Target: acylphosphatase, a bacterial protein (the sequence may be one domain of it): MITRFRLHIQGKVQGVFYRKSAQIHALSLNLKGWVRNLPDGSVEAEIEGDPEACQAMIQWCRQGPPMAQIRDVAVEEIPVCGDTQFIVRK
Template: a nanobody, with residues numbered sequentially along each chain: QVQLQESGGGLVQAGGSLRLSCAASGSTISNKVAGWYRQAPGKEREFVATIFPSGSTIYADSVKGRFTISRDNAKNTVYLQMNSLKPEDTAVYYCAVIEVPSPDDDNAYIYWGQGTQVTVSS

A model of the two together, with the target as the first chain:
Amino acid sequence: MITRFRLHIQGKVQGVFYRKSAQIHALSLNLKGWVRNLPDGSVEAEIEGDPEACQAMIQWCRQGPPMAQIRDVAVEEIPVCGDTQFIVRK
Amino acid sequence: QVQLQESGGGLVQAGGSLRLSCAASGSTISNKVAGWYRQAPGKEREFVATIFPSGSTIYADSVKGRFTISRDNAKNTVYLQMNSLKPEDTAVYYCAVIEVPSPDDDNAYIYWGQGTQVTVSS
């Protein structure tokens, strides 16, 4: 069974290695999808894979890398898309 | 480019133990994320365990308390100690490393070994 989620991460989350760290963590859980910076200073991601791995990734996103300060992580389940990689997207 | 070779798989009775090894070459793994994943026939490849450069580990719920990932940096090798094996642990087990191909690349990639078969009989 495969699930997909959209995440909107707010706080001090740009310029703190968030996207690369998220990519590495998602790959470690064998998740697919992407992560990007938004113009308003937040980070957006979509993650796809095993439900347990998705939940683990969501919990990591609430913590982030050491220099990040997470104010909120909004989570929405969305339709599966069939991504084959996890990339840092522009 | 890292190359990974798994070993240590085989046939074992339920309740038994195996230790998998993953020898890495072409790159040192001490500063990289490495892990074990498995794929049973007709199923998706699933996460089993990972070890981070810090030494931190994470495990799938299905293997917590039974499996232990470790790394020997001097031997450039990652291990998976599998105890209390169950028939549902039967799968091809893959070693993987997460690597950044160059300093200029914005992306990281997962690189897979060839896999080693683990079969747990009742």
Every structure and every verdict on binding here comes from computational prediction; none has been measured in a laboratory.

Problem: The first variant carries three mutations: I58K in CDR2, and N107S and Y109F in CDR3. How does it compare with the template?

Solution: Predicted affinity decreases sharply, so the template stays. In the template, I58 rests against the target's L29, the N107 side chain hydrogen-bonds to Q23 and to the backbone of V88, and Y109 lightly touches L27. The model finds no reliable placement for the variant, so its new contacts can't be read. A likely contributor is the charge K58 brings to a greasy leucine, but the three mutations come together and their shares can't be separated.

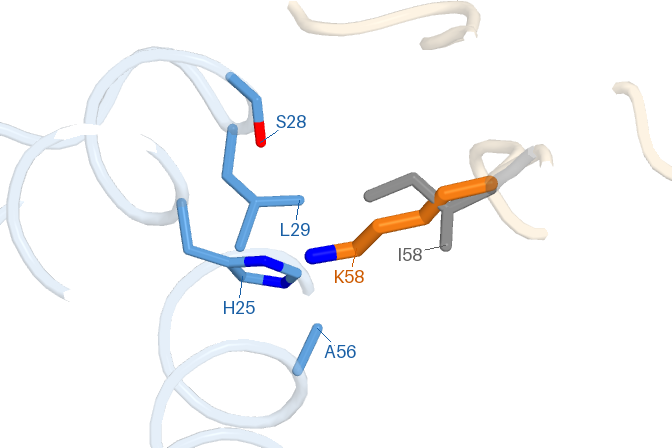
I58K on the binder, laid onto the earlier design's pose, near target residues H25, S28, L29 and A56 (old side chain gray, new one orange, target residues blue). Only one of the repeated predictions is pictured each time, with dashes for its possible hydrogen bonds; a bond that most other predictions lack is treated as absent in the text.

Problem: Two CDR2 mutations, T50F and F52D, are joined by D106M in CDR3. What happens to binding?

Solution: This variant is predicted to weaken binding severely, and the template is kept. Before the change, T50 sits against the target's S28, F52 makes slight contact with H25 and S28, and D106 hydrogen-bonds to K20 through its backbone. Afterward the predicted placement is too uncertain to interpret. One plausible strain is F50, a much larger side chain where a small one fits against S28. The trio still shares the blame.

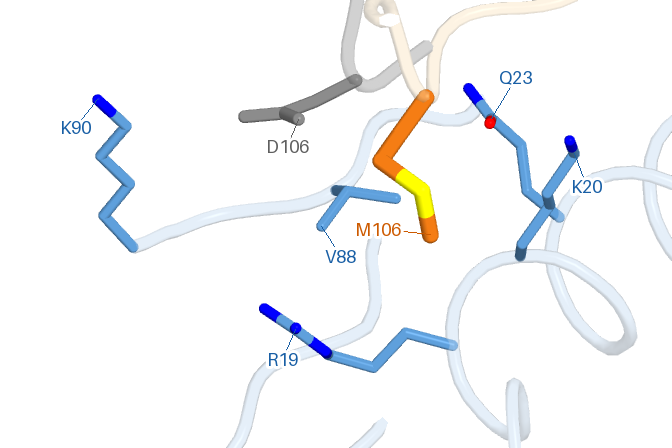
D106M on the binder, with target residues R19, K20, Q23, V88 and K90.

Problem: N107Q is a single mutation in CDR3. It keeps the amide group and lengthens the side chain. Does the template tolerate it?

Solution: No: the mutation is predicted to diminish binding by a large margin, and N107 remains. N107 contacts the target's Q23 and hydrogen-bonds through its side chain to both Q23 and the backbone of V88. With Q107 the model loses a dependable pose. Since the chemical group is unchanged, the extra length is the likely difficulty in this template.

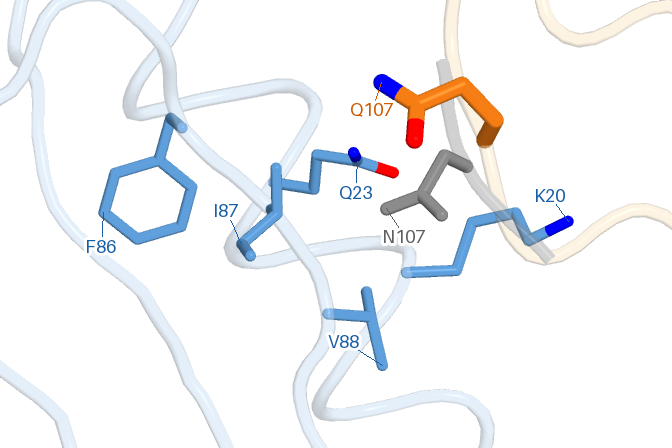
N107Q on the binder, with target residues K20, Q23, F86, I87 and V88.

Problem: F52A in CDR2 is combined with N107H and I110E in CDR3. Is this trio better or worse than the template?

Solution: Much worse, with binding predicted to be strongly impaired; the template is unchanged. F52 and I110 start with only slight contacts, F52 to the target's H25 and S28, I110 to L27. N107 has more to lose: its side-chain hydrogen bonds to Q23 and the V88 backbone. No trustworthy pose emerges for the variant. E110 may add to the trouble by setting a negative charge near nonpolar L27, but this variant can't show which mutation matters most.

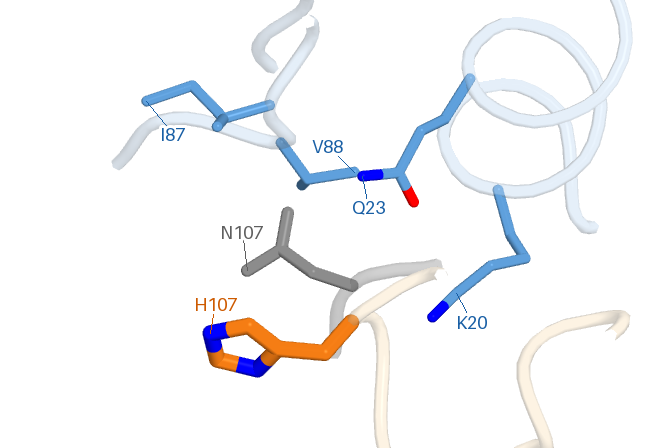
N107H on the binder, laid onto the earlier design's pose, with target residues K20, Q23, I87 and V88.

Problem: I98H replaces a nonpolar CDR3 side chain with a polar ring. What is the effect?

Solution: Predicted affinity drops steeply, and I98 stays in the template. I98 lies against the target's neighboring helix residues L27 and S28. With H98, the model can't place the binder with confidence. The probable reason is polarity: histidine is a poorer partner than isoleucine for a greasy surface such as L27.

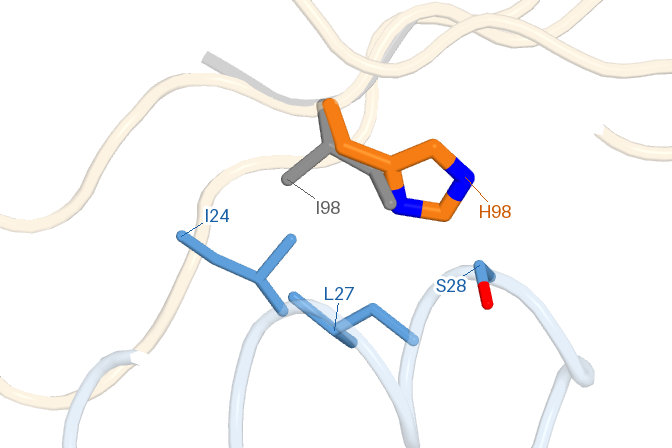
I98H on the binder, laid onto the earlier design's pose, with target residues I24, L27 and S28.

Problem: N107H, seen earlier as part of a trio, is now made alone. Is it harmful by itself?

Solution: Yes, the single mutation is predicted to weaken binding greatly, and the template doesn't change. N107's side-chain hydrogen bonds to the target's Q23 and the V88 backbone again give way to a pose too uncertain to read. Histidine probably can't stand in for the amide, being a bulkier ring of a different shape. The result also shows that H107 alone could account for a heavy loss in the earlier trio, though the effects of A52 and E110 remain unknown.

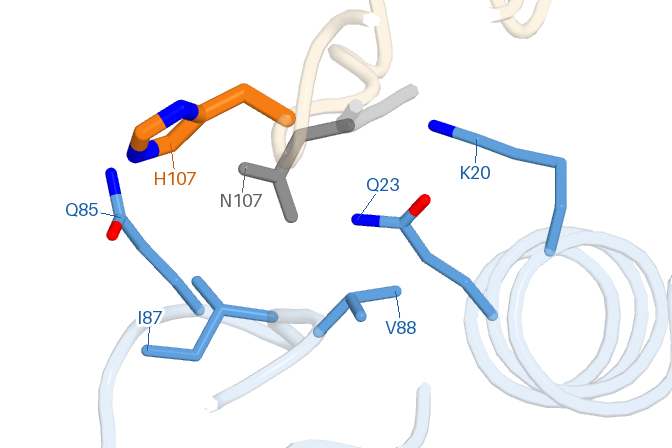
N107H on the binder, with target residues K20, Q23, Q85, I87 and V88.

Problem: I110P exchanges one nonpolar CDR3 residue for another, more compact and more rigid. Does it help?

Solution: It does: the mutation is predicted to improve binding, and P110 joins the template. The slight touch between I110 and the target's L27 becomes a fuller contact with P110. N107 also gains contact with I87, while the backbone hydrogen bond from D105 to K20 disappears. A reasonable inference is that a compact nonpolar residue suits L27 here, enough to offset the lost bond.

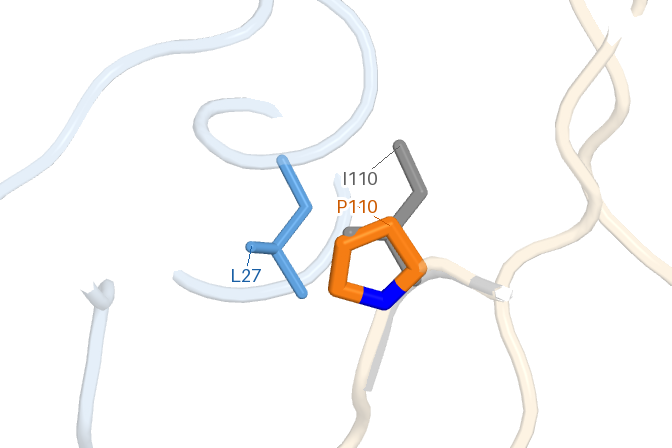
I110P on the binder, with target residue L27.

Problem: On the template with P110, a variant combines V33S in CDR1 with A108P and P110L in CDR3. How does it fare?

Solution: Binding is predicted to suffer a large loss, so P110 and the rest of the template remain. There, V33 sits against the target's I24, A108 makes a backbone hydrogen bond to Q23, and P110 contacts L27. The variant has no pose firm enough to show what replaces them. P108 is a plausible source of trouble, because proline restricts the backbone that A108 uses for its bond, but the mutations aren't tested apart.

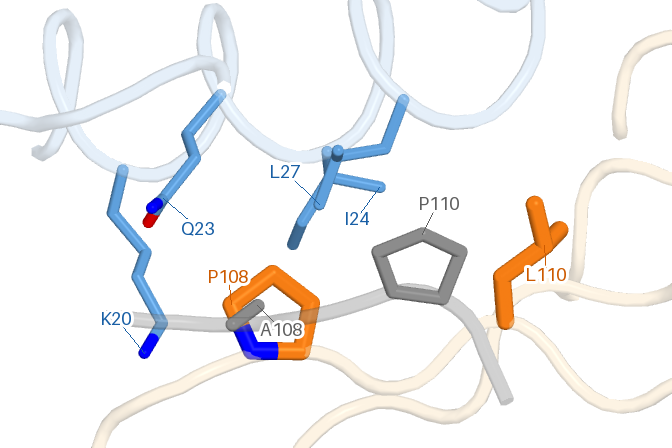
A108P and P110L on the binder, with target residues K20, Q23, I24 and L27.

Problem: Y109K swaps an aromatic CDR3 side chain for a flexible, positively charged one. What follows?

Solution: Predicted affinity falls heavily, and Y109 is retained. Y109 makes only light contacts with the target's L27 and Q85, and the model offers no dependable view of K109. A charge beside L27 is likely unfavorable, yet such modest starting contacts don't fully explain so large a drop.

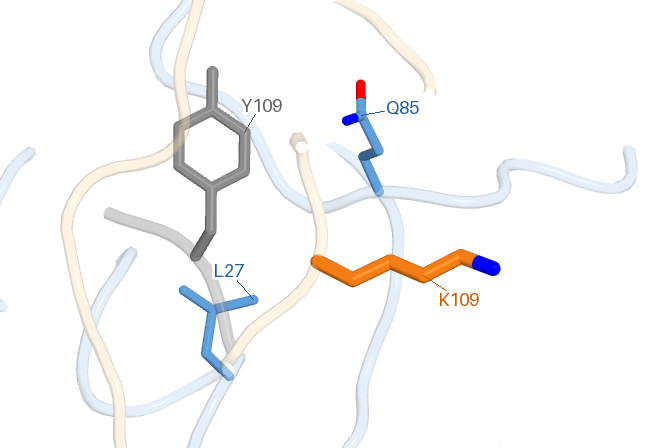
Y109K on the binder, laid onto the earlier design's pose, with target residues L27 and Q85.

Problem: F52R also replaces an aromatic residue with a positive charge, this time in CDR2. Is the result similar?

Solution: It is unfavorable but less extreme: the variant is predicted to impair binding, and F52 stays. F52 rests against the target's H25, whereas R52 only grazes it. Elsewhere, T50 loses its side-chain hydrogen bond to the S28 backbone, I58 loses L29, and N107 loses I87; I98 gains I24. The charged, flexible arginine seems a weaker partner for this patch than the aromatic ring.

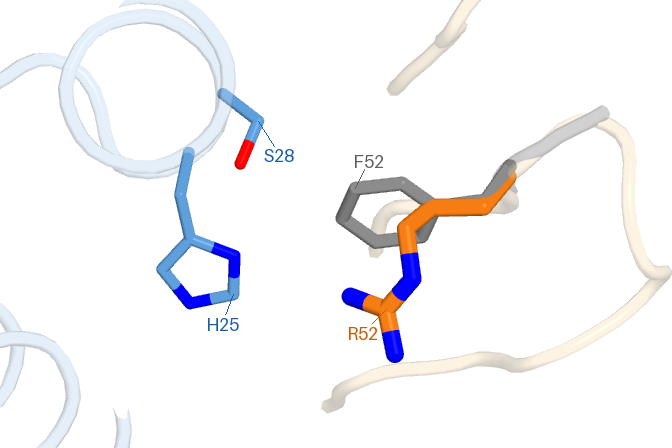
F52R on the binder, with target residues H25 and S28.

Problem: T50S keeps the hydroxyl group in CDR2 but removes a methyl group. Does so small a trim matter?

Solution: The trim is predicted to boost binding, and S50 enters the template. The local contacts don't obviously say why. T50 hydrogen-bonds through its side chain to the S28 backbone and sits against S28; S50 merely brushes that residue. I58 also loses L29, while F47 in the framework gains S28. Perhaps the smaller side chain leaves room for F47 to come closer.

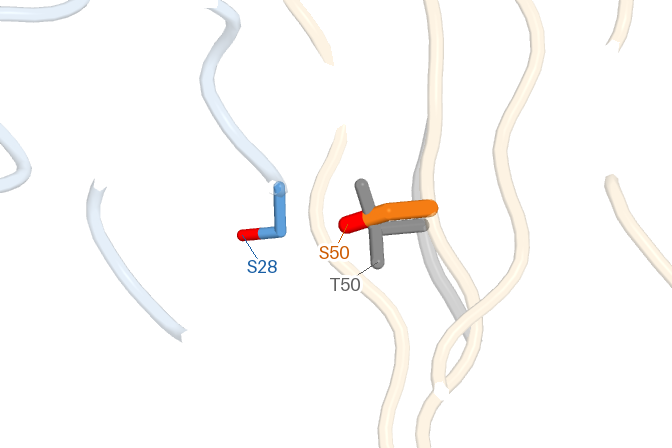
T50S on the binder, with target residue S28.

Problem: With P110 and S50 both in the template, P110Q puts a polar side chain at the CDR3 position. What does the model predict?

Solution: It predicts a large decrease in affinity, so P110 is kept. The contact with the target's L27 shrinks to a faint one. Two hydrogen bonds appear, from the S50 side chain to the S28 backbone and from the D105 backbone to K20, but they evidently don't compensate. Polar Q110 is likely a poor match for nonpolar L27.

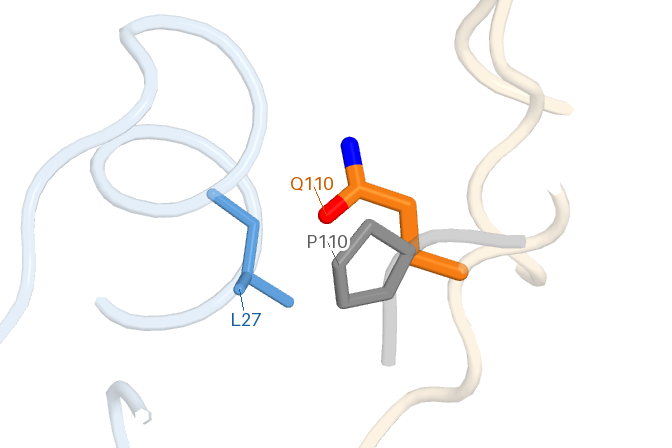
P110Q on the binder, with target residue L27.

Problem: P110I returns the starting residue to position 110, now alongside S50. Does the newer template still prefer proline?

Solution: Yes, isoleucine is predicted to diminish binding, though not drastically, and P110 remains. Both residues contact the target's L27. The variant gains a contact between W112 and N30 but loses the one between F47 and S28. These changes are too balanced to explain the result, which nevertheless agrees with the earlier gain from I110P.

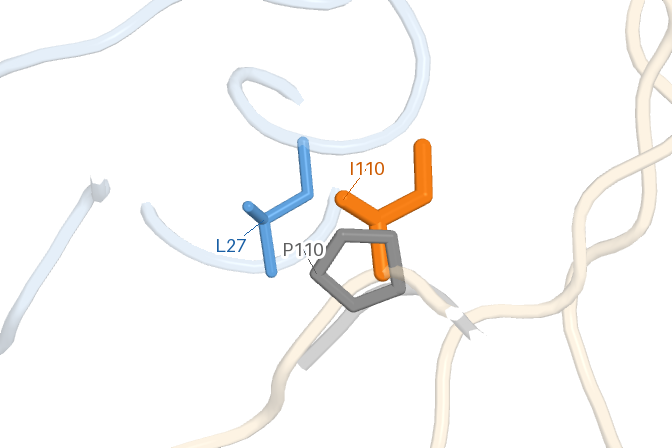
P110I on the binder, with target residue L27.

Problem: Three mutations shorten side chains together: I58V in CDR2, and I98V and N107S in CDR3. Can the interface absorb them?

Solution: The prediction says no: binding weakens greatly, and the template holds. I58 touches the target's H25 and L29 lightly, I98 lies against L27 and S28, and N107 keeps its side-chain hydrogen bonds to Q23 and the V88 backbone. The variant's pose is again unreliable. Shorter side chains may simply reach the target less well, but no single mutation can be singled out.

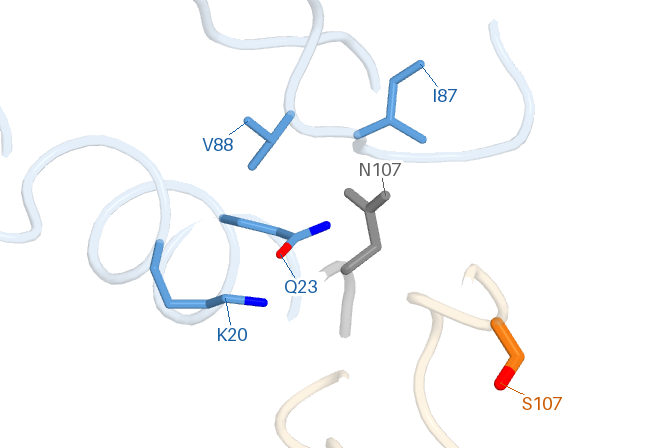
N107S on the binder, laid onto the earlier design's pose, with target residues K20, Q23, I87 and V88.

Problem: V33T in CDR1 is combined with N107Q and P110L in CDR3. N107Q has been tried alone and P110L within another trio. What does this combination do?

Solution: Together the mutations are predicted to strengthen binding, and all three enter the template. Q107 retains the side-chain hydrogen bonds to the target's Q23 and V88 backbone, and trades its packing against Q23 for contact with I87. L110 keeps L27 and adds N30, while T33 touches I24 and S28 only lightly. Nearby, S50 gains a side-chain hydrogen bond to the S28 backbone, F52 gains S28 and I98 gains I24; F47 loses S28 and A108 loses its backbone bond to Q23.

Q107 failed in the starting template, so its effect probably depends on its surroundings. The credit belongs to the combination, not to any one mutation.

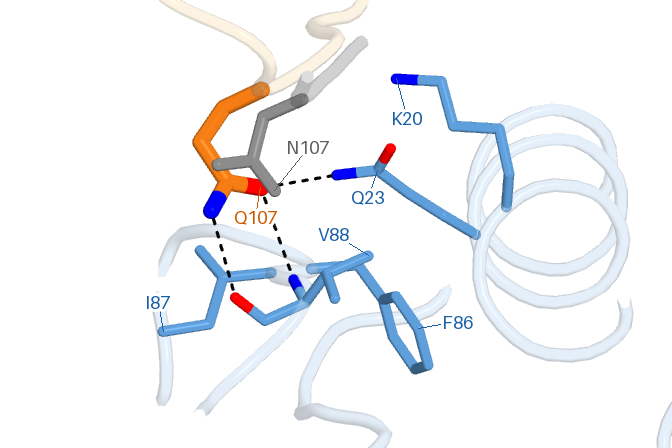
N107Q on the binder, with target residues K20, Q23, F86, I87 and V88.

Problem: I98S puts a small, polar side chain at a CDR3 position that now contacts I24, L27 and S28. Is it accepted?

Solution: It isn't; predicted affinity decreases dramatically, and I98 stays. The model can't settle on a pose for the variant. Serine offers far less nonpolar surface to the target's I24 and L27, which is the likely reason.

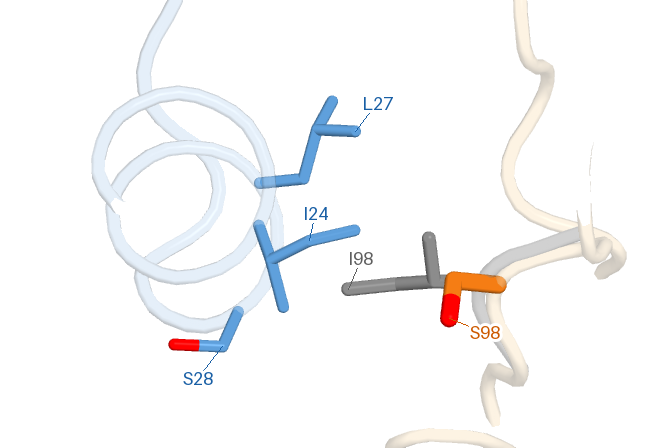
I98S on the binder, laid onto the earlier design's pose, with target residues I24, L27 and S28.

The best design is therefore the template that carries V33T, T50S, N107Q and I110L relative to the start. Its predicted affinity is far higher than the starting design's, and its modelled pose is confident.

Best design: QVQLQESGGGLVQAGGSLRLSCAASGSTISNKTAGWYRQAPGKEREFVASIFPSGSTIYADSVKGRFTISRDNAKNTVYLQMNSLKPEDTAVYYCAVIEVPSPDDDQAYLYWGQGTQVTVSS

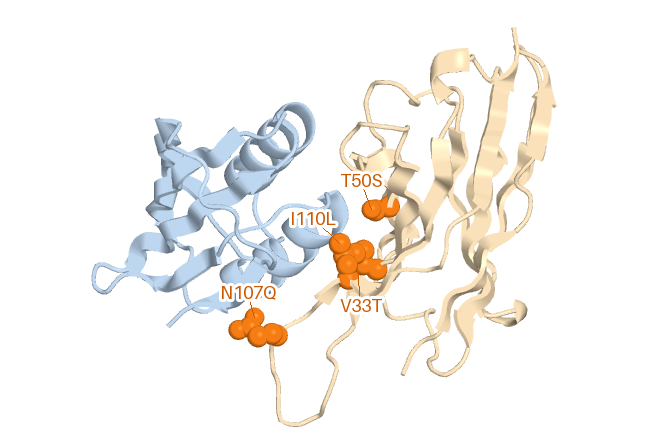
The whole complex, with the target in pale blue, the binder in pale orange and the side chains that differ from the start as orange spheres.

What does this target want from a binder? The predictions favor a nonpolar side chain at position 98, against I24, L27 and S28. Histidine and serine each fail there alone; valine is tested only in a losing trio. Position 110 also favors a nonpolar residue facing L27. Proline beats isoleucine and glutamine in direct comparisons, while leucine appears in one losing trio and in the winning one.

Position 107 favors an amide that hydrogen-bonds to Q23 and the V88 backbone. Asparagine serves the earlier templates and glutamine the last, so length must be judged in context. Histidine fails alone, and serine appears only in losing combinations.

In CDR2, serine is favored over threonine at position 50, and an aromatic residue over arginine at 52. At 109, tyrosine is strongly favored over lysine. I58 lies near L29, but its replacements were never tested alone, and neither was T33.

The framework contributes too: Y37 and W112 meet N30, F47 meets L29, and D61 makes a backbone hydrogen bond to E52 despite their like charges. None of these was varied. Overall, the predictions advise against placing charged or strongly polar side chains opposite the I24 and L27 surface, and against assuming that a mutation's effect will carry over from one template to another.